User: The target is a PepSY domain-containing protein from Lichenibacterium.

Target sequence: MTRAALILAVLASSCGAAVAQGPPDDAQPLACVRPARARELFFEKGLVPPIRALREASNLGNAEAIDIQLCWFRGELVYDVTLLGRDGPVTHRLVAAATGAPLGEHPNP

Starting minibinder: MKEYSKEELLEMLKEDLKEVGRLKKKRIRYKKRNGGLSSEEEREMRSDFFDFLADIIENQIERLKKQ

Computed backbone of the complex, before any changes:
Amino acid sequence: MTRAALILAVLASSCGAAVAQGPPDDAQPLACVRPARARELFFEKGLVPPIRALREASNLGNAEAIDIQLCWFRGELVYDVTLLGRDGPVTHRLVAAATGAPLGEHPNP
Amino acid sequence: MKEYSKEELLEMLKEDLKEVGRLKKKRIRYKKRNGGLSSEEEREMRSDFFDFLADIIENQIERLKKQ
């Protein structure tokens, strides 16, 4: 028995991991949920309190938070925080809902 | 690490609740100023995620008071 089969199996596993992130398009859409569904998901999955995500995003964006939603993004739940800059620009910052980890700006949610 | 007293935690939660209320009002004002807001959209925003945030904080306050 040769060891060549084990090498092939390892290569296949590596390819699968790369596809898990989806296409290299940072403009993937958000699928935001209605408040009633967000309430269910919050308790079902033990999500981070939304006020914490809002403050984190506001601090990182150096801007005032004016909205927050719970959304699906790349198969994961995120808080989408809408920020209003002093000069009027609106930006969006994502926070992982399960962990509270900041995920950066999202262009044109 | 630093620990907060029951009274300090209650005050922090009450401030969080006030902040949620201010953000809800600010969001409505922003939408009216920058794009118009129909009566239907305004009503929907009143039953939104910020009401859920307030409910969470109020429940935390009530649980803490009973400790």

Advisor: All structures and binding outcomes here are predictions, with no experimental measurements behind them.

User: What does Glu3Gly + Arg27Lys + Phe50Val do in the binder?

Advisor: This candidate is predicted to improve binding and becomes the best design so far. In the binder's first helix, Lys27 keeps arginine's salt bridge to target Asp67, now resting against that residue instead of Ile66. Val50, in the third helix, only grazes Asp67, where phenylalanine lay against it. Position 3 makes no steady contact either way. Less greasy bulk beside a charge may help, but no edit can be credited alone.

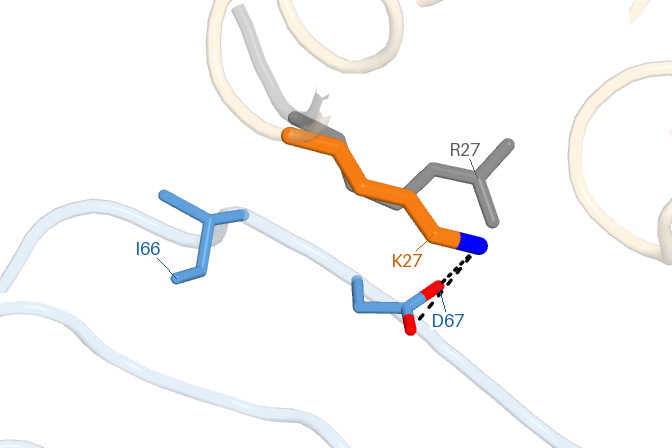
Arg27Lys near target Ile66 and Asp67, with the old side chain gray, the new one orange and target residues blue. The close-ups each come from a single predicted structure, whose polar contacts are dashed; the text counts only contacts that most of the models share.

User: Building on that, what about Asp48Glu + Leu53Ala + Ile56Val?

Advisor: Binding is predicted to suffer, so these edits are dropped. The smaller side chains at 53 and 56, in the third helix, still reach target Pro50 and Phe42, respectively. Loop residue Asp48 only brushed target Pro35, whereas Glu48 sits near target Asp67. Repulsion between the two acids is a plausible cause.

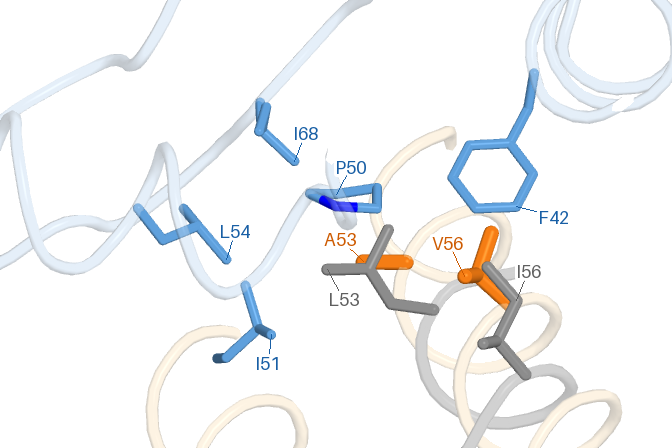
Leu53Ala and Ile56Val with target Phe42, Pro50, Ile51, Leu54 and Ile68.

User: And Glu19Tyr?

Advisor: It is predicted to improve binding and is carried forward. Glu19, in the first helix, formed a salt bridge with target Arg55. Tyrosine instead lies across Ile51, Leu54 and Arg55 on that target helix. The ring probably covers enough nonpolar surface to outweigh the lost charge pair.

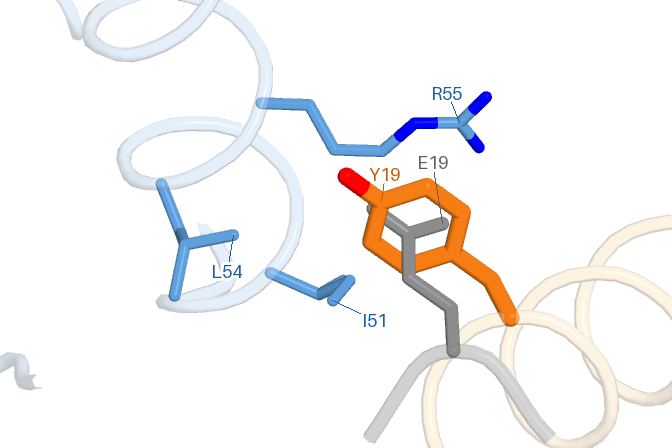
Glu19Tyr with target Ile51, Leu54 and Arg55.

User: How does Asp16Glu + Phe49Trp fare?

Advisor: The pair is predicted to impair binding and is set aside. In the first helix, Glu16 still touches target Ile51 but loses aspartate's salt bridge to Arg55. Phe49, opening the third helix, nestled among target Leu54, Ile66, Asp67 and Ile68; tryptophan meets Ala38 and Ile68. Either larger side chain may fit its site poorly.

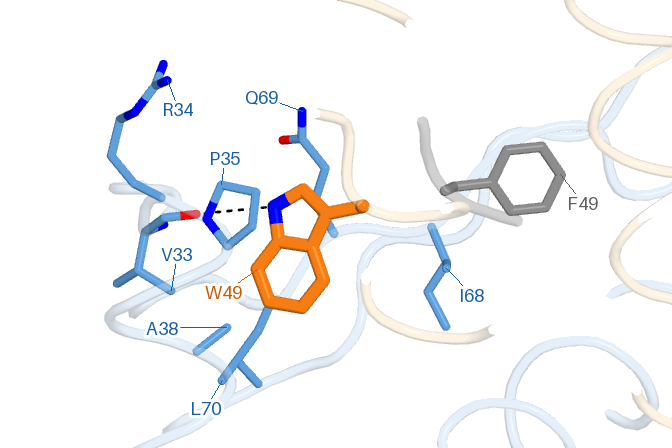
Phe49Trp with target Pro35, Ala38, Ile68 and Leu70.

User: What about Phe49Ile + Arg63Pro?

Advisor: Predicted binding weakens, and neither edit stays. Ile49 retains only target Ile68 among phenylalanine's partners. Pro63 gives up arginine's contact with target Phe43 and may also disturb the third helix, since proline lacks the backbone hydrogen that helices rely on.

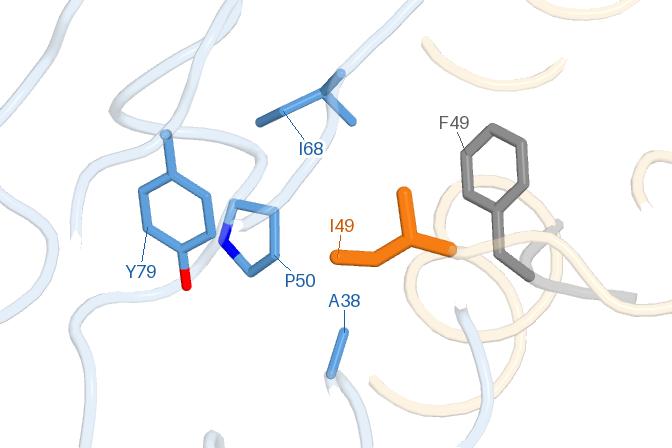
Phe49Ile with target Ala38, Pro50, Ile68 and Tyr79, the old binder laid onto the new pose.

User: And Val20Phe + Tyr30Arg + Arg63Lys?

Advisor: These are predicted to impair binding, leaving the best design so far unchanged. In the first helix, Phe20 reaches target Ile51 and Leu54, where valine scarcely met Ile51. However, Arg30 trades tyrosine's contact with target Leu84 for Ile66, and Lys63 lets go of target Phe43. A charge may suit the greasy patch by position 30 less than a ring does.

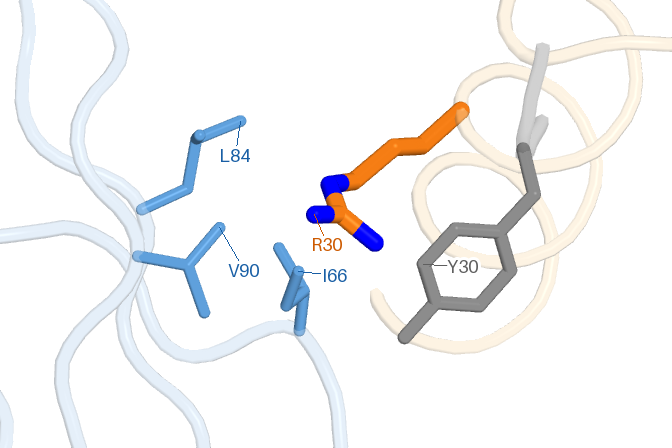
Tyr30Arg with target Ile66, Leu84 and Val90, the old binder laid onto the new pose.

User: What comes of Asn59Ile + Gln60Leu?

Advisor: A large drop in binding is predicted, so both are discarded. In the third helix, Ile59 touches target Phe43 just as asparagine did, while Leu60 loses glutamine's contact with target Phe42. That alone hardly explains so steep a fall.

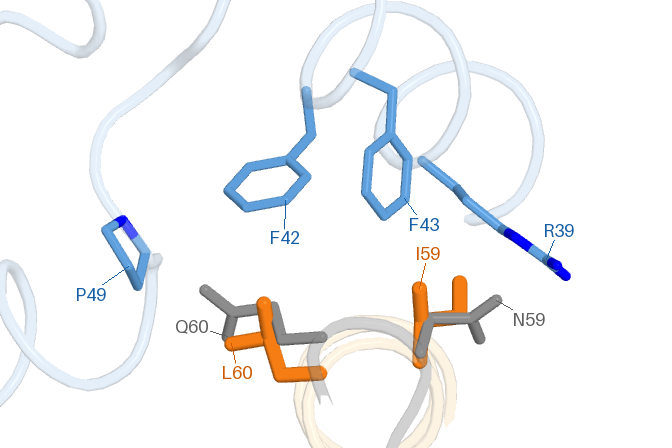
Asn59Ile and Gln60Leu with target Arg39, Phe42, Phe43 and Pro49.

User: How about Val20Ala + Met45Pro + Ile56Phe?

Advisor: This candidate is predicted to impair binding severely and is abandoned. No reliable bound arrangement emerges, so the new contacts are unknown. Previously, Ile56 sat against target Arg39, Phe42 and Pro50, Val20 skimmed target Ile51, and Met45 had no steady partner. Proline may disrupt the binder's second helix, though the cause remains unresolved.

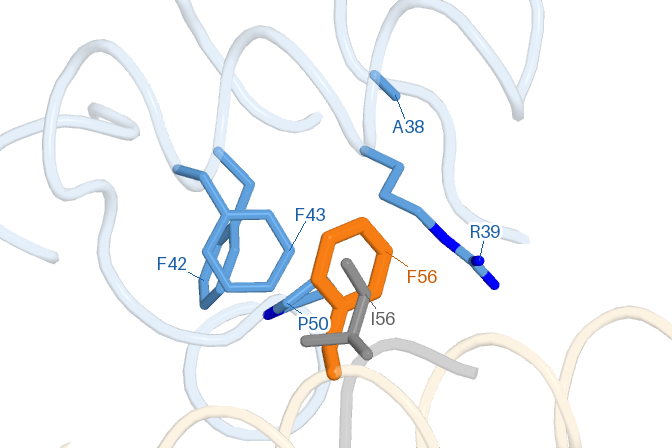
Ile56Phe with target Ala38, Arg39, Phe42, Phe43 and Pro50.

User: And Ile28Gln + Phe52Leu + Arg63Gln?

Advisor: The prediction is weaker binding, so they are not kept. Phe52, in the third helix, spanned target Pro35, Ala38, Arg39 and Pro50; leucine holds only Arg39, and the binder shifts. Gln63 loses target Phe43, while position 28 stays off the interface. Leucine may be too small to replace the ring.

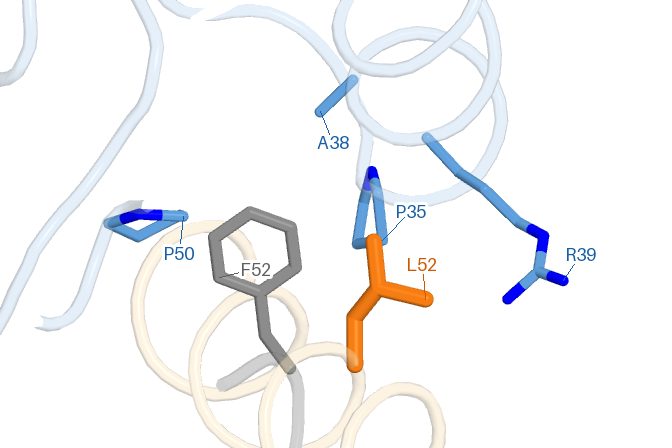
Phe52Leu with target Pro35, Ala38, Arg39 and Pro50.

User: What does Asp16Glu + Glu42Ser + Phe52Tyr do?

Advisor: It is predicted to impair binding and goes no further. Tyr52 keeps only target Arg39, perhaps because its hydroxyl suits the largely nonpolar site poorly. Glu16 again fails to form the salt bridge with target Arg55, so the blame may be shared. Binder position 42 has no steady contact before or after.

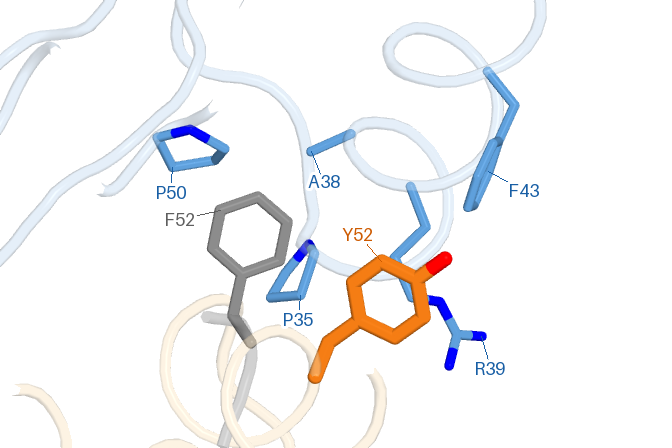
Phe52Tyr with target Pro35, Ala38, Arg39, Phe43 and Pro50.

User: What about Leu23Val + Ile56Val?

Advisor: Together they are predicted to improve binding, making this the best design so far. In the first helix, position 23 moves from target Leu54 to Ala65 and Ile66 on a strand. Val56 sheds isoleucine's contacts and just brushes target Phe43. Meanwhile, binder Lys26 gains target Ile66, and binder Phe49 gains target Gln69. Shorter side chains may let the helices settle against the strand.

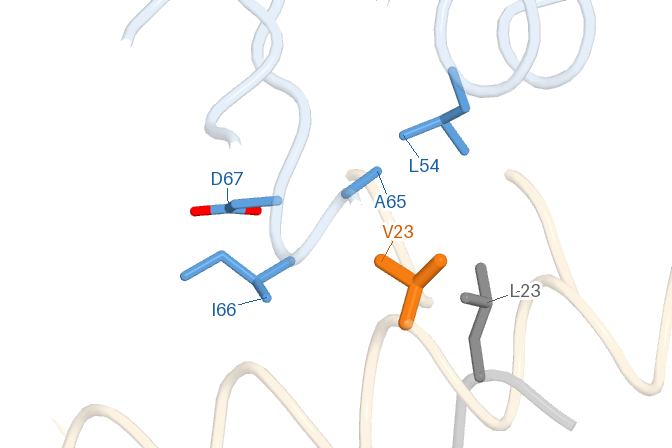
Leu23Val with target Leu54, Ala65, Ile66 and Asp67.

User: And Asp16Val alone?

Advisor: Predicted binding falls sharply, with no trustworthy placement of the binder, so aspartate stays. It touched target Ile51 and paired with Arg55. Valine cannot make that salt bridge, and both candidates with glutamate here also lost it, suggesting that charge and reach both matter.

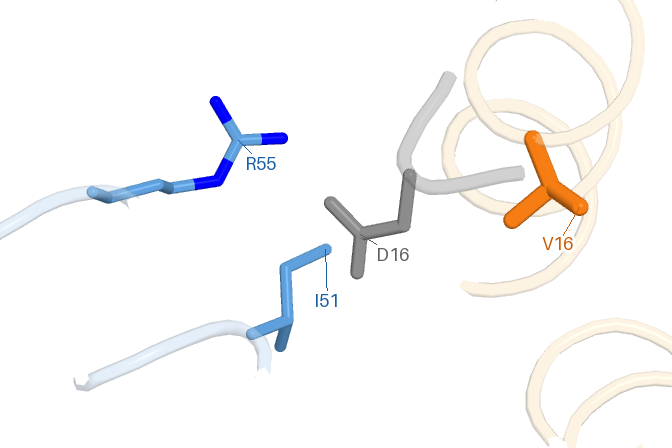
Asp16Val with target Ile51 and Arg55, the variant laid onto the earlier design's pose.

User: How does Asp51Ser + Leu53Ala do?

Advisor: This pair is predicted to improve binding and is adopted. Ala53 keeps target Pro50 but releases Ile51, which binder Ile57 picks up. Binder Val50 and Val56 gain target Asp67 and Phe42, respectively, although Tyr19 loses target Leu54. Binder position 51 has no steady contact either way. Less bulk may seat the third helix better. With Leu53Ala and Ile56Val both now retained, Asp48Glu looks the likelier liability in their earlier combination, though the background differs.

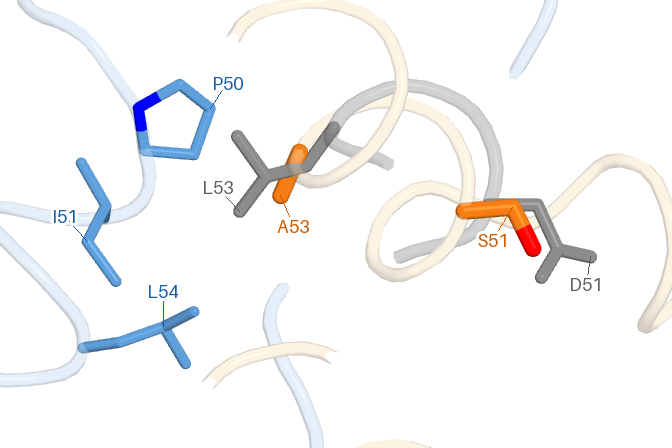
Leu53Ala and Asp51Ser with target Pro50, Ile51 and Leu54.

User: What about Val23Pro + Tyr30Ile?

Advisor: They are predicted to impair binding greatly and are dropped. Pro23 loses target Ala65 and Ile66. Tyr30 covered target Ile66, Leu84 and Val90, but isoleucine merely grazes Val90. The binder shifts, separating its Lys26 and Lys27 from target Glu64 and Asp67. A proline-distorted helix and the missing ring could both contribute.

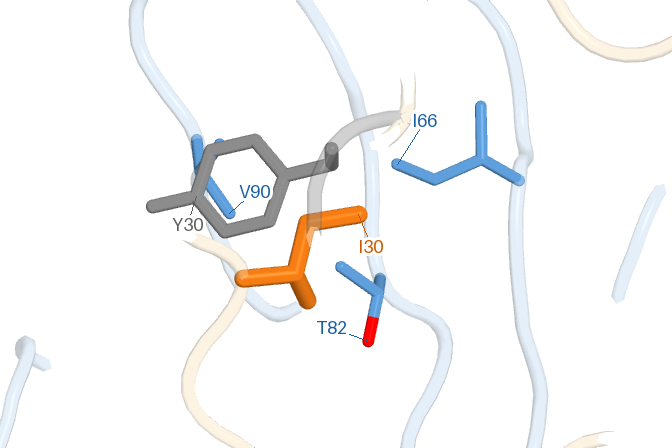
Tyr30Ile with target Ile66, Thr82 and Val90, the old binder laid onto the new pose.

User: And Tyr19Arg + Val56Tyr?

Advisor: Predicted binding is about the same, so the best design so far stands. Arg19 keeps target Ile51 and Arg55 and adds a hydrogen bond to Ser58. Tyr56 extends from target Phe42 to Phe43 and Pro49. The extra contacts bring no net gain, possibly because one positive charge now lies beside another.

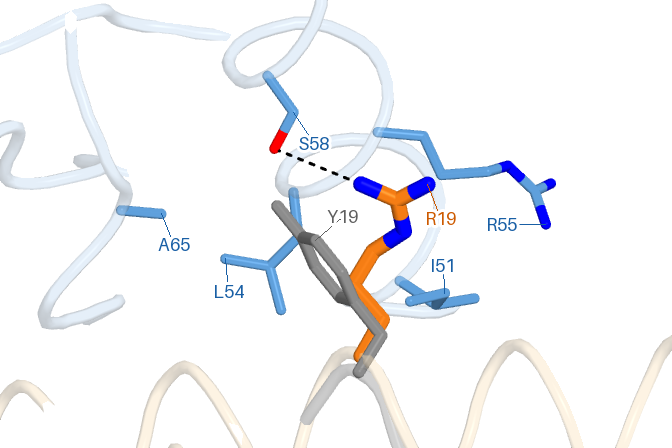
Tyr19Arg with target Ile51, Leu54, Arg55, Ser58 and Ala65.

User: What does Glu15Lys do?

Advisor: It leaves predicted binding essentially unchanged and is not taken up. Both side chains on the first helix only skim target Arg55, which probably explains why reversing the charge matters so little.

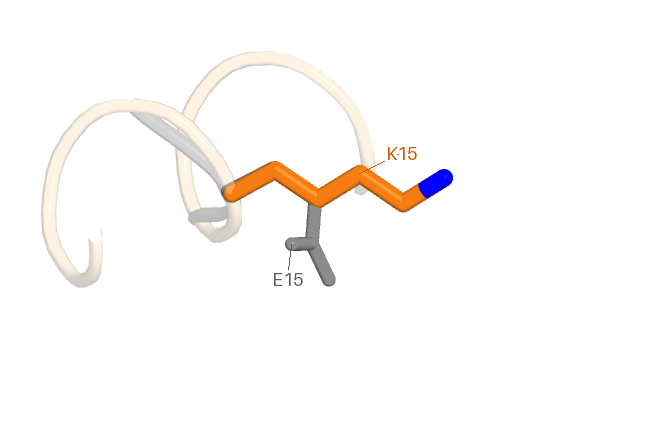
Glu15Lys, with no target residue close enough to be drawn.

User: And Glu15Leu + Ala53Gly?

Advisor: No real difference in binding is predicted, and neither is retained. Leu15 is as marginal to target Arg55 as glutamate was. Gly53 has only a faint contact with target Pro50, suggesting that alanine's methyl group adds little there.

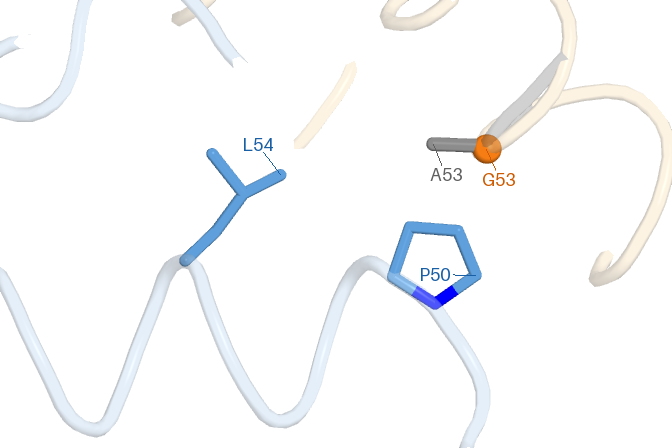
Ala53Gly with target Pro50 and Leu54.

User: How about Val23Met + Val56Lys?

Advisor: This candidate is predicted to impair binding, so both valines remain. Met23 adds target Leu54 to Ala65 and Ile66, and Lys56 adds target Phe43 to Phe42. The contacts do not explain the loss, though holding flexible chains still, or placing a charge against nonpolar rings, may carry a cost.

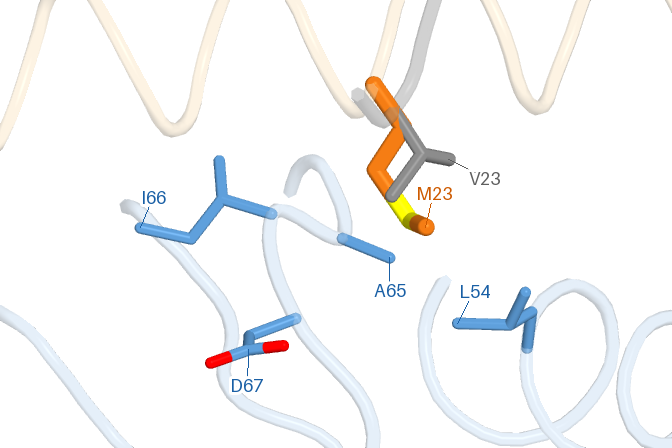
Val23Met with target Leu54, Ala65, Ile66 and Asp67.

User: And Tyr30Phe?

Advisor: Predicted binding holds about level, and tyrosine stays. Phenylalanine covers the same target Ile66, Leu84 and Val90, suggesting that the ring does the work and the hydroxyl is dispensable.

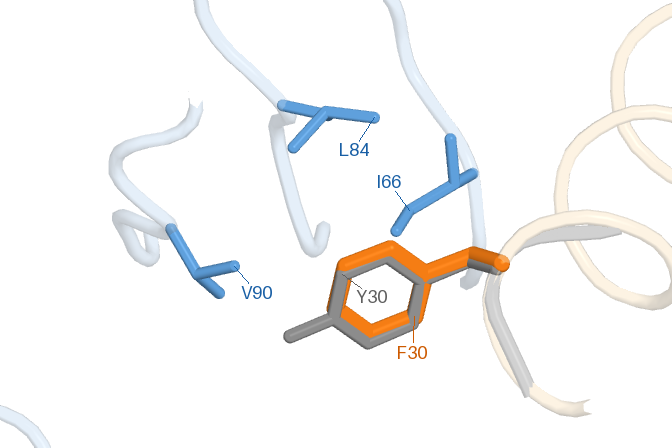
Tyr30Phe with target Ile66, Leu84 and Val90.

User: Which design is best overall?

Advisor: The one carrying Glu3Gly + Glu19Tyr + Leu23Val + Arg27Lys + Phe50Val + Asp51Ser + Leu53Ala + Ile56Val. It is predicted to bind far better than the start, with a confidently modelled interface.

Final sequence: MKGYSKEELLEMLKEDLKYVGRVKKKKIRYKKRNGGLSSEEEREMRSDFVSFAADVIENQIERLKKQ

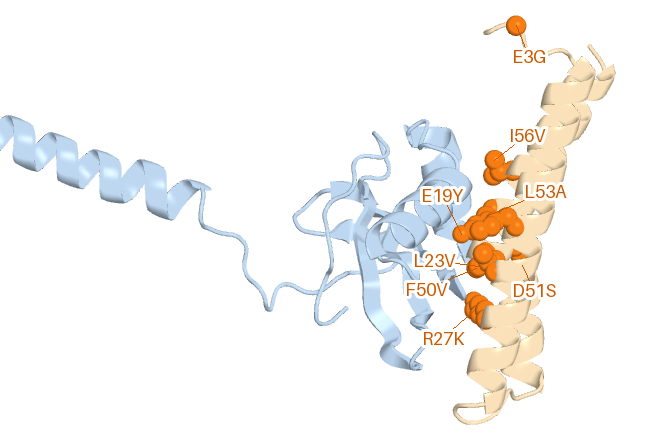
The final complex, with the target pale blue, the binder pale orange and side chains that differ from the start as orange spheres.

User: What does this target want from a binder?

Advisor: On the binder's first helix, the predictions favor Asp16 paired with target Arg55, Tyr19 across target Ile51 and Arg55, and an aromatic ring at 30 over target Ile66, Leu84 and Val90. Binder Lys26 and Lys27 complement target Glu64 and Asp67.

On the third helix, they favor Phe49 by target Ile68 and Phe52 by target Arg39, with compact side chains at 50, 53 and 56 and at 23 on the first helix. These preferences come from combined edits, so they are less certain, and tyrosine at 56 is tolerated in one pairing.

The predictions argue against replacing Asp16 or either phenylalanine, putting proline in helices, lengthening the acid at 48 near target Asp67, or making both 59 and 60 hydrophobic. Extra contacts alone do not reliably improve predicted binding.